A tryptophan lies at one end of the binding site on this DUF5071 domain-containing protein from Planctomycetia, offering a broad aromatic face on the side of a helix. Beside it are a tyrosine and two valines, and beyond them runs a stretch rich in glutamate and aspartate. The binder is a 113-residue nanobody that reaches this part greasy, part acidic surface with all three of its CDR loops.

All the structures and binding effects described here are computed, and none has been measured.

The target: MTIDDDLIIRSKFDCEKVDRLIQRGYPAVAAHIPNMFQWLQDMNWPVAKKLAPFLLSIGEPICPEIRRVFDGDDPIWKYWVIVVLLTQLPPELVQPFRPDLERLATSPTPAEQAELLDEAAADLLDQLDSAPN

The starting nanobody: QVQLVESGGGLVQPGRSLRLSCAASGYLFRVLAMAWYRQAPGKQRELVASINHRGYTDYADSVKGRFTISRDNGKNTVYLQMNSLKPEDTAVYYCNVYYLDYWGQGTQVTVSS

The predicted pose of the binder on its target:
């Protein structure tokens, strides 16, 4: 619950700090989840590549931050959350985002369409509907 | 869950061409960045070329001007066109989903005089 200032990621290249976050693990780093999500805005960043698998390993506790991204207005961030997190999470954790995916698939903004969010959302919806139950 | 199958490798003479294919199934091909890597015997795997979901490409310096990566989203396939092949291009070539740890089994390319 408490932020450790020594673990706040301040640079896209600060992979040593990411390694320390991973070593500390969840739930000890729970308060740092919002900061870690901020660094998923561009998966070309070295920190992002290390953070995504770690966040996936946490599971359900990352879902509030996914909600914040979808409630926001950053299509590129939404794209990365879909392709590196939602495609990999258990389908039951993805179901609450179905209305957001349906909106993206049917009523994308021009910026969202430029990032192929409509296609990504439609494909993920098909994956959810095809998943064994 | 994600399956990648490379094909198109073989034995060719220097200066000739090959086209590698990577067929993808079971995931969101159109929206993923795809890459080709290669690994020669006794060497580390190295990035050869990448193509993102918007079609922007990048290449290793050693292959610029000779190799071309492309994608066909209708066939869920990424290609590597390899022209002017040299003996140092000899390697197993792997298809990869760039930001995820999904790899194909590889296809052997041998360039021998």
């Amino acid at each position: 619950m408490t932020i450790d200032d020594d673990l706040i990621i301040r640079s896209k290249f600060d992979c040593e700090k990411v390694d320390r976050l991973i070593q500390r693990g969840y739930p000890a780093v729970a308060a740092h989840i919002p900061n870690m999500f901020q660094w998923l805005q561009d998966m070309n960043w070295p920190v992002a590549k290390k953070l995504a698998p770690f966040l996936l390993s946490i599971g359900e506790p990352i879902c509030p931050e996914i909600r914040r991204v979808f409630d926001g207005d950053d299509p590129i961030w939404k794209y990365w959350v879909i392709v590196v997190l939602l495609t990999q999470l258990p389908p039951e954790l993805v179901q609450p985002f179905r209305p957001d995916l349906e909106r993206l698939a049917t009523s994308p903004t021009p910026a969202e369409q430029a990032e192929l969010l409509d296609e990504a959302a439609a494909d993920l919806l098909d994956q959810l509907d095809s998943a064994p139950n | 869950q994600v399956q990648l199958v490379e094909s198109g490798g073989g034995l060719v003479q220097p200066g000739r061409s090959l086209r590698l294919s990577c067929a993808a199934s079971g995931y969101l091909f159109r929206v993923l960045a795809m890459a080709w890597y290669r690994q020669a015997p006794g060497k580390q795997r190295e990035l050869v070329a990448s193509i993102n979901h918007r079609g922007y490409t990048d290449y290793a310096d050693s292959v610029k001007g000779r190799f071309t990566i492309s994608r066909d989203n209708g066939k869920n396939t990424v290609y590597l066109q390899m022209n002017s092949l040299k003996p140092e291009d000899t390697a197993v070539y792997y298809c990869n989903v760039y930001y995820l740890d999904y790899w194909g089994q590889g296809t052997q390319v041998t360039v021998s005089s």

Residues are numbered sequentially along each chain, with no antibody numbering scheme. At the outset, the binder's CDR1 lies across the target's T87, E119, A120 and D123, CDR2 meets Y79 and E115, and CDR3 sits by M43, V84 and the tryptophan, W80. Each mutant is built on the current lead, the best design so far, and compared with it.

## Mutant 1: L28F/Y99F

With L28F/Y99F, predicted binding improves over the starting design. In CDR1, F28 keeps the leucine's contacts with the target's T87 and D123 and extends to L124 and Q127. In CDR3, F99 gives up the tyrosine's hydrogen bond to the target's N44 but nestles among M43, N44, K49 and W80. Broader nonpolar contact is a plausible explanation, though neither substitution is tested alone. Both carry forward.

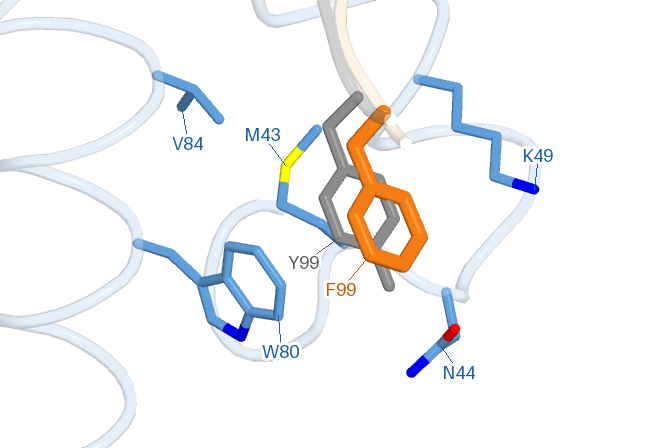
Y99F beside the target's M43, N44, K49 and W80, with the old side chain gray, the new one orange and target residues blue. Throughout, dashed lines are the polar contacts of just the one model drawn; only those that persist from model to model count as bonds in the text.

## Mutant 2: R54K/Y56I

With R54K/Y56I, the binder is expected to hold the target about as well as before. Both positions are in CDR2. Lysine preserves the salt bridge to the target's E115 while dropping arginine's hydrogen bond to the A114 backbone, and neither residue at 56 makes lasting contact. Either positive side chain seems to serve at 54. The lead stays as it is.

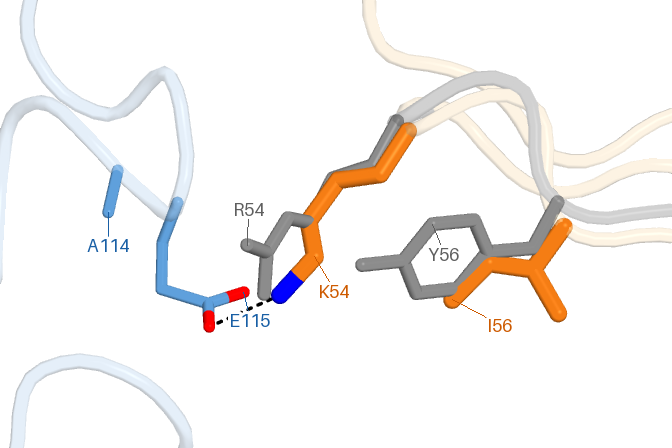
R54K and Y56I with the target's A114 and E115.

## Mutant 3: V31Y/F99W

The V31Y/F99W mutant is predicted to bind less tightly than the current lead. Y31 adds hydrogen bonds to the target's D123 and the E119 backbone, while W99 bonds to the M43 backbone but loses N44 and K49. Elsewhere, the binder's H53 loses its hydrogen bond to E115 and its contact with L116, and L100 leaves V84. The larger rings may be nudging their neighbors out of place.

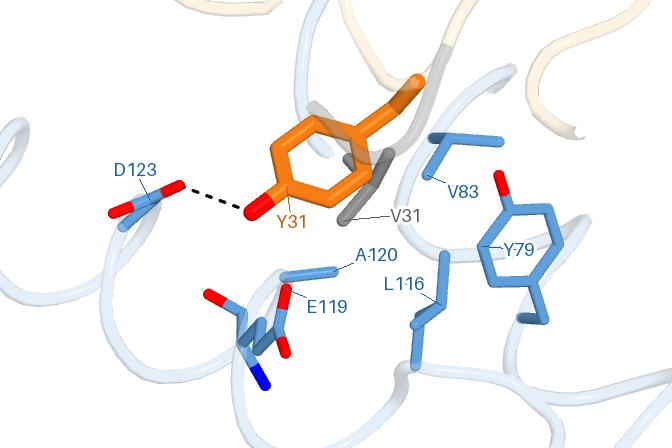
V31Y among the target's Y79, V83, E119, A120 and D123.

## Mutant 4: A33P/R54K/Y98Q

Next is A33P/R54K/Y98Q, and the result is a far tighter predicted binder. In CDR1, A33 only grazes the target's Y79, whereas P33 rests against W80. Proline's ring suits an aromatic face and may also stiffen the loop. K54 keeps the E115 salt bridge, and position 98 in CDR3 has no stable contact before or after. Proline is the tempting explanation, but its share can't be separated from the others. All three join the lead.

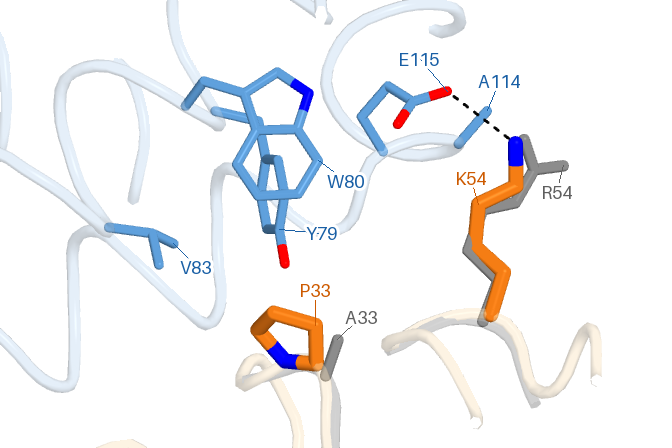
A33P and R54K near the target's Y79, W80, A114 and E115.

## Mutant 5: P33R/F99Y

As for P33R/F99Y, the model points to looser binding. R33 loses the contact with the target's W80 and only brushes N44 and Y79. Y99 keeps the phenylalanine's neighbors and restores the hydrogen bond to N44. That bond isn't enough to put the pair ahead, perhaps because a long, charged arginine is a poor replacement for a compact ring.

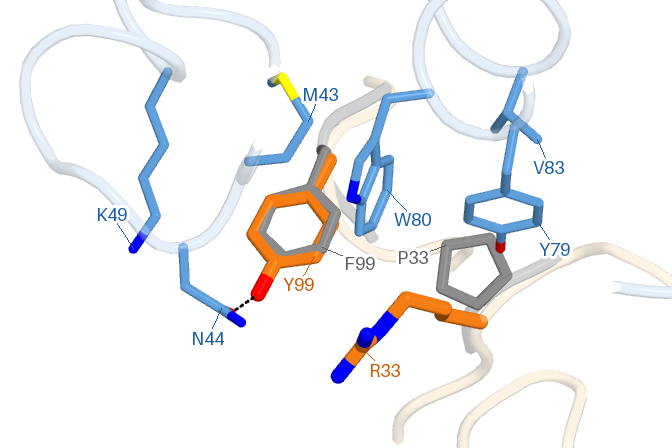
F99Y and P33R around the target's M43, N44, Y79 and W80.

## Mutant 6: Y27F/P33S

With Y27F/P33S, computed binding deteriorates relative to the current lead. Without its hydroxyl, the binder's CDR1 residue 27 still touches the target's Q127 but no longer D126. The small, polar S33 hardly reaches Y79 or W80. Losing proline's fit against the tryptophan may again be the cost, though the change at 27 could contribute.

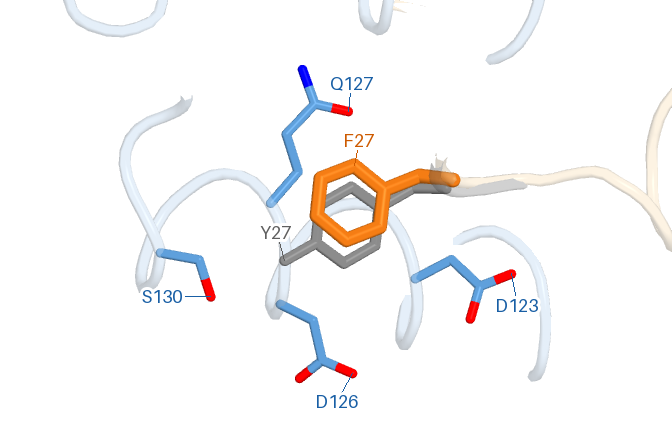
Y27F near the target's D123, D126, Q127 and S130.

## Mutant 7: F28Y/L100F

Given F28Y/L100F, the binder is expected to grip the target less firmly. Y28 gains a hydrogen bond to the target's Q127 but loses D123. In CDR3, F100 spreads from V84 to V83 and Q88. Meanwhile the binder's P33 comes away from W80 and R30 lies less closely along E119, suggesting that the extra bulk shifts CDR1.

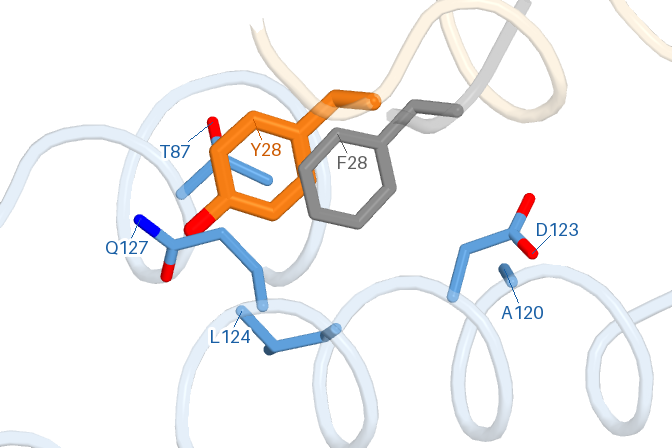
F28Y among the target's T87, D123, L124 and Q127.

## Mutant 8: R30K/F99Q/L100F

The R30K/F99Q/L100F mutant is predicted to bind far less tightly. In CDR1, K30 retains the salt bridge to the target's E119 without arginine's close packing. Q99 touches M43, W80 and V84 but loses N44 and K49, and F100 again reaches V83 and Q88. A likely cost is putting a flexible, polar amide where an aromatic ring covered methionine and tryptophan.

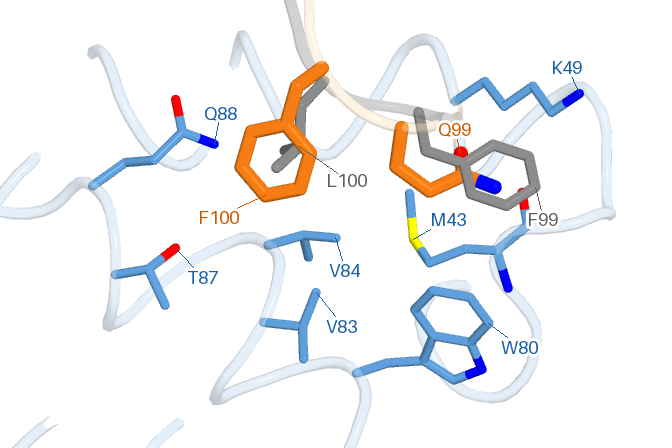
F99Q and L100F beside the target's M43, W80, V83, V84 and Q88.

## Mutant 9: V31W/F99E/L100D

Here the substitutions are V31W/F99E/L100D, and they make a much looser predicted binder. The model can't settle on a placement, so the new contacts are unknown. In the lead, V31 sits against the target's E119 and A120, where tryptophan could be too large. F99 and L100 cover nonpolar surface around W80 and V84, where burying carboxylates should be costly.

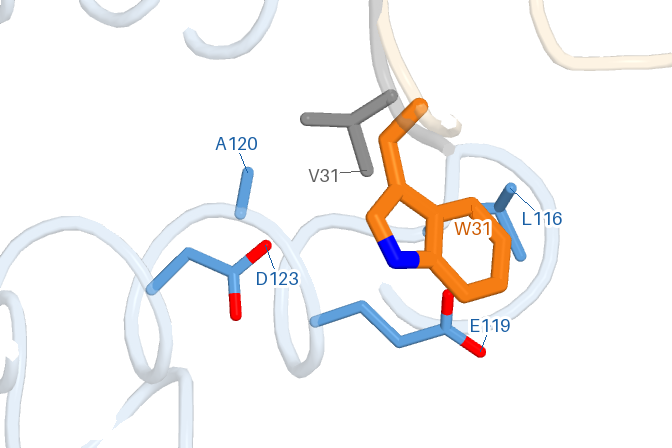
V31W laid onto the earlier design's pose, near the target's L116, E119, A120 and D123.

## Mutant 10: F99Q/Y102N

For F99Q/Y102N, the prediction is much weaker binding. Q99 stays by the target's M43 and W80 and hydrogen bonds to N44. Further along CDR3, Y102 lies against the target's Q88 and hydrogen bonds to it, while the shorter N102 makes no lasting contact. Both positions trade a ring for an amide, and the new bond apparently can't repay the lost surface.

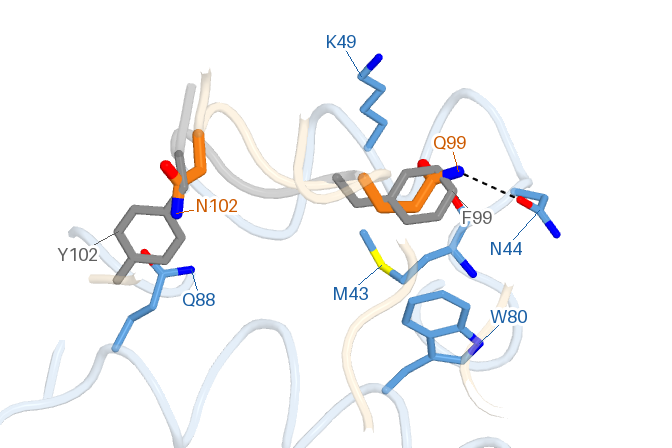
F99Q and Y102N with the target's M43, N44, W80 and Q88.

## Mutant 11: F28L/L32V/F99I

With F28L/L32V/F99I, modelled binding falls sharply. L28 no longer reaches the target's L124 or Q127, and I99 touches W80 and V84 but abandons M43, N44 and K49. Position 32 in CDR1 only skims Y79 and V83 either way. The binder's H53 also loses its hydrogen bonds to E115. All three replacements are hydrophobic, so reach and shape appear to matter as well.

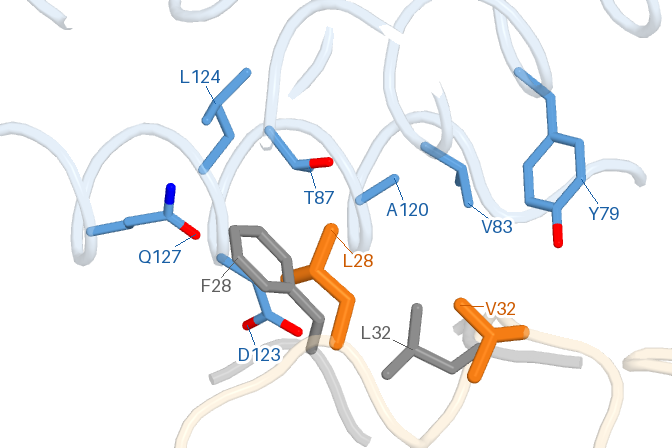
F28L and L32V near the target's Y79, V83, T87, D123 and L124.

## Mutant 12: F28D/F99Y

Carrying F28D/F99Y, the binder is expected to hold the target far less well. No reliable arrangement of the complex emerges. Tyrosine at 99 is compatible with a bound pose in earlier designs, so suspicion falls on D28. It would remove the ring lying against the target's T87 and L124 and bring a negative charge close to D123.

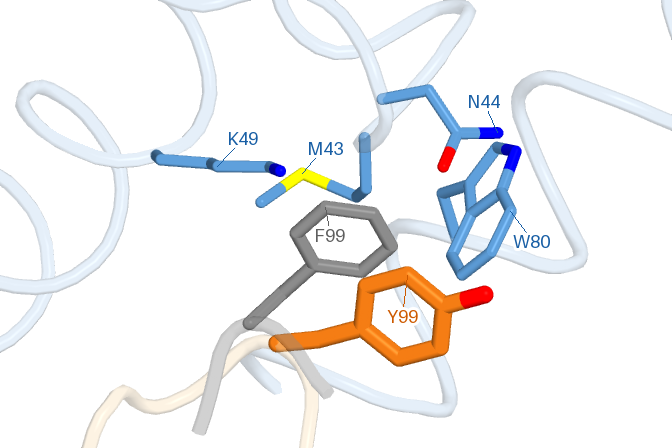
F99Y with the target's M43, N44, K49 and W80.

## Mutant 13: F28Y/P33E/L100Y

The F28Y/P33E/L100Y mutant is predicted to bind much less tightly than the current lead. Y28 keeps the phenylalanine's neighbors and hydrogen bonds to the target's Q127. Y100 bonds to T87 and the V83 backbone but leaves V84. E33 loses W80 and scarcely meets N44. The new hydrogen bonds may be outweighed by the loss of nonpolar contact and the cost of pulling polar groups out of water.

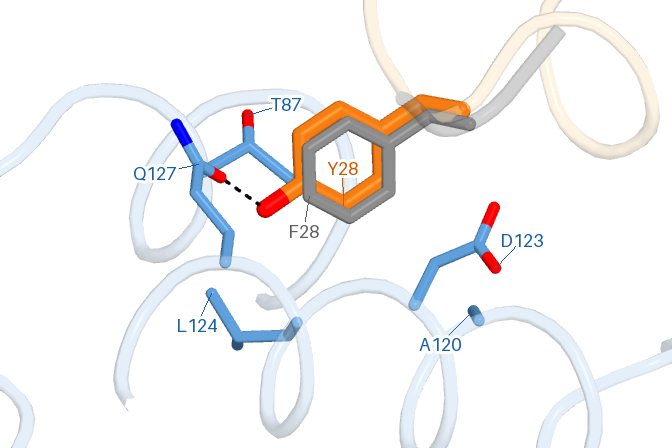
F28Y beside the target's T87, A120, D123, L124 and Q127.

## Mutant 14: Y27F/F28M/R30T

Now comes Y27F/F28M/R30T, predicted to bind about as tightly as the current lead. F27 drifts from the target's D126 and Q127, and T30 gives up the E119 salt bridge. M28 lies along T87, A120, D123 and L124, while the binder's L32 and L100 pick up V83 and Q88. A long, flexible methionine seems able to stand in for the ring, and the salt bridge is dispensable in this combination. The lead is unchanged.

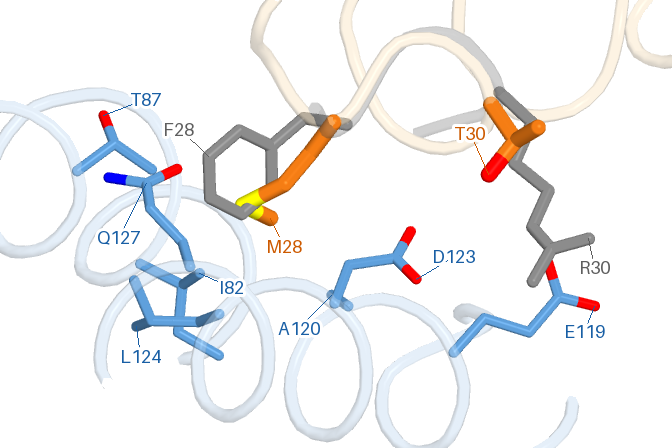
F28M and R30T near the target's T87, E119, A120, D123 and L124.

## Mutant 15: F28H/R30N/L100Y

As for F28H/R30N/L100Y, computed binding is far weaker. H28 hydrogen bonds to the target's D123 but loses T87, L124 and Q127. N30 forms no salt bridge, and Y100 again exchanges V84 for polar bonds to T87 and the V83 backbone. The binder's Y102 also loses its bond to Q88. Since mutant 14 manages without the salt bridge, the more polar rings at 28 and 100 look the likelier problem.

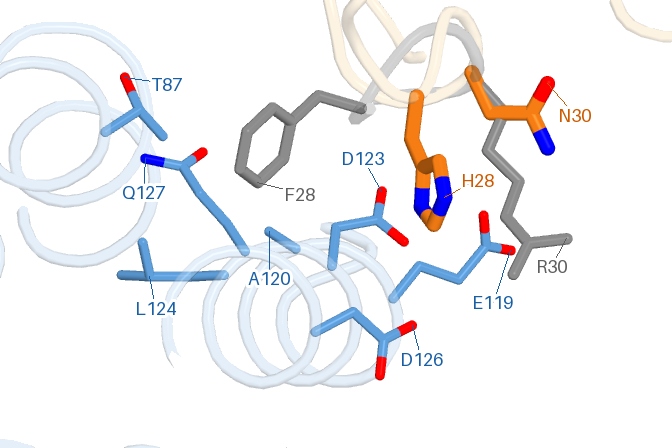
F28H and R30N with the target's T87, E119, D123, L124 and Q127.

## Mutant 16: R30N/L100H

With R30N/L100H, predicted binding declines. N30 replaces the salt bridge to the target's E119 with a hydrogen bond. H100 bonds to the V83 backbone and touches Q88 but leaves V84, while the binder's F99 loses N44 and Y102 loses its bond to Q88. A ring at 100 may unsettle the neighboring residues, though N30 could share the cost.

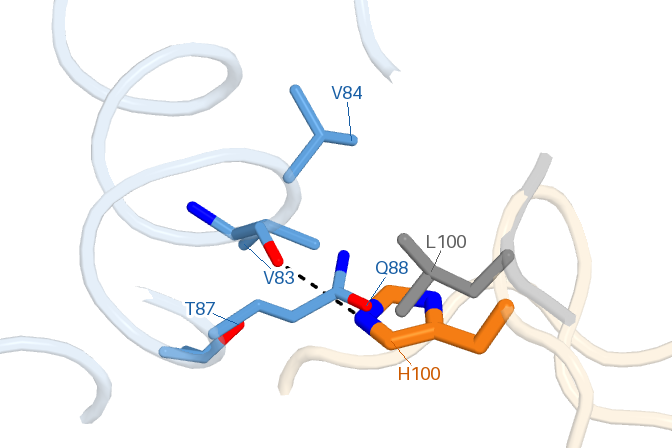
L100H among the target's V83, V84, T87 and Q88.

## Mutant 17: M34F/N52D

With M34F/N52D, the binder is expected to hold the target more firmly. Neither position 34 in CDR1 nor 52 in CDR2 makes stable contact with the target, before or after, and the only gain is the binder's L100 touching Q88. The contacts don't really explain this result, although the substitutions might help shape the loops from behind. Both are kept.

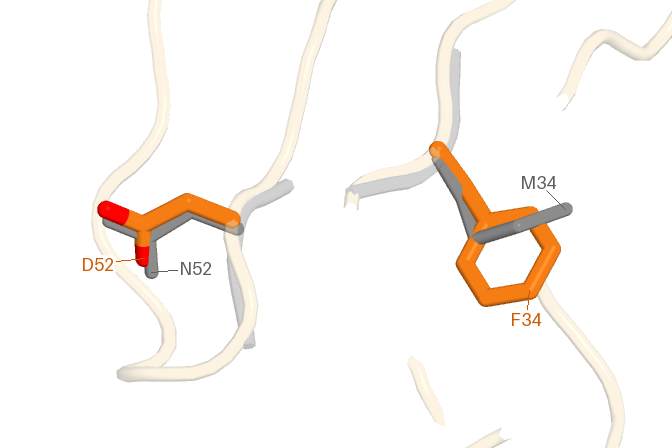
M34F and N52D, with no target residue close enough to be drawn.

## What this target wants

The best design is mutant 17, which carries L28F/A33P/M34F/N52D/R54K/Y98Q/Y99F relative to the start. It is predicted to bind far better than the starting nanobody, with a confidently modelled interface.

The final nanobody: QVQLVESGGGLVQPGRSLRLSCAASGYFFRVLPFAWYRQAPGKQRELVASIDHKGYTDYADSVKGRFTISRDNGKNTVYLQMNSLKPEDTAVYYCNVQFLDYWGQGTQVTVSS

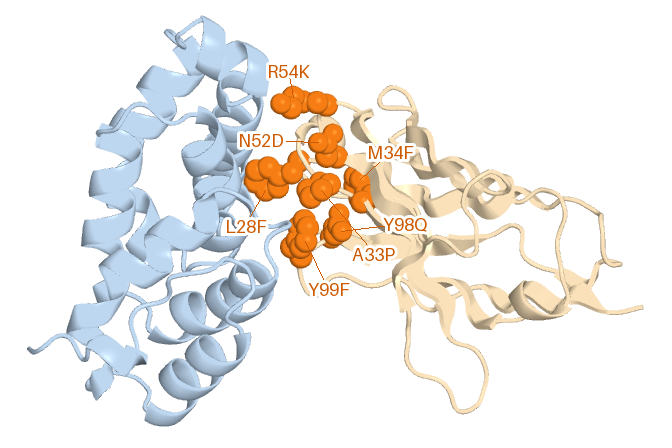
The whole final complex, with the target pale blue, the binder pale orange and side chains that differ from the start as orange spheres.

Because the substitutions come in groups, the preferences at single positions are inferences. The predictions favor nonpolar side chains of the right shape at the heart of the interface: phenylalanine at binder position 99 against the target's M43 and W80, proline at 33 against W80, and leucine at 100 against V84. Position 28 suits a nonpolar residue long enough to span T87 to L124, with phenylalanine the favored choice and methionine a possible alternative. A compact valine fits at 31, where the backbone hydrogen bonds to Y79.

Around that core, the predictions favor polar partners. The binder's H53 hydrogen bonds to the target's Y79 and E115, and lysine or arginine at 54 pairs with E115. Tyrosines at 27 and 102 reach S130 and Q88. R30 pairs with E119, though it appears more replaceable than the core.

The predictions disfavor acidic residues at 28, 33, 99 and 100, large rings at 31 and 100, and giving up the ring at 99. Above all, they disfavor trading a snug nonpolar contact for an extra hydrogen bond.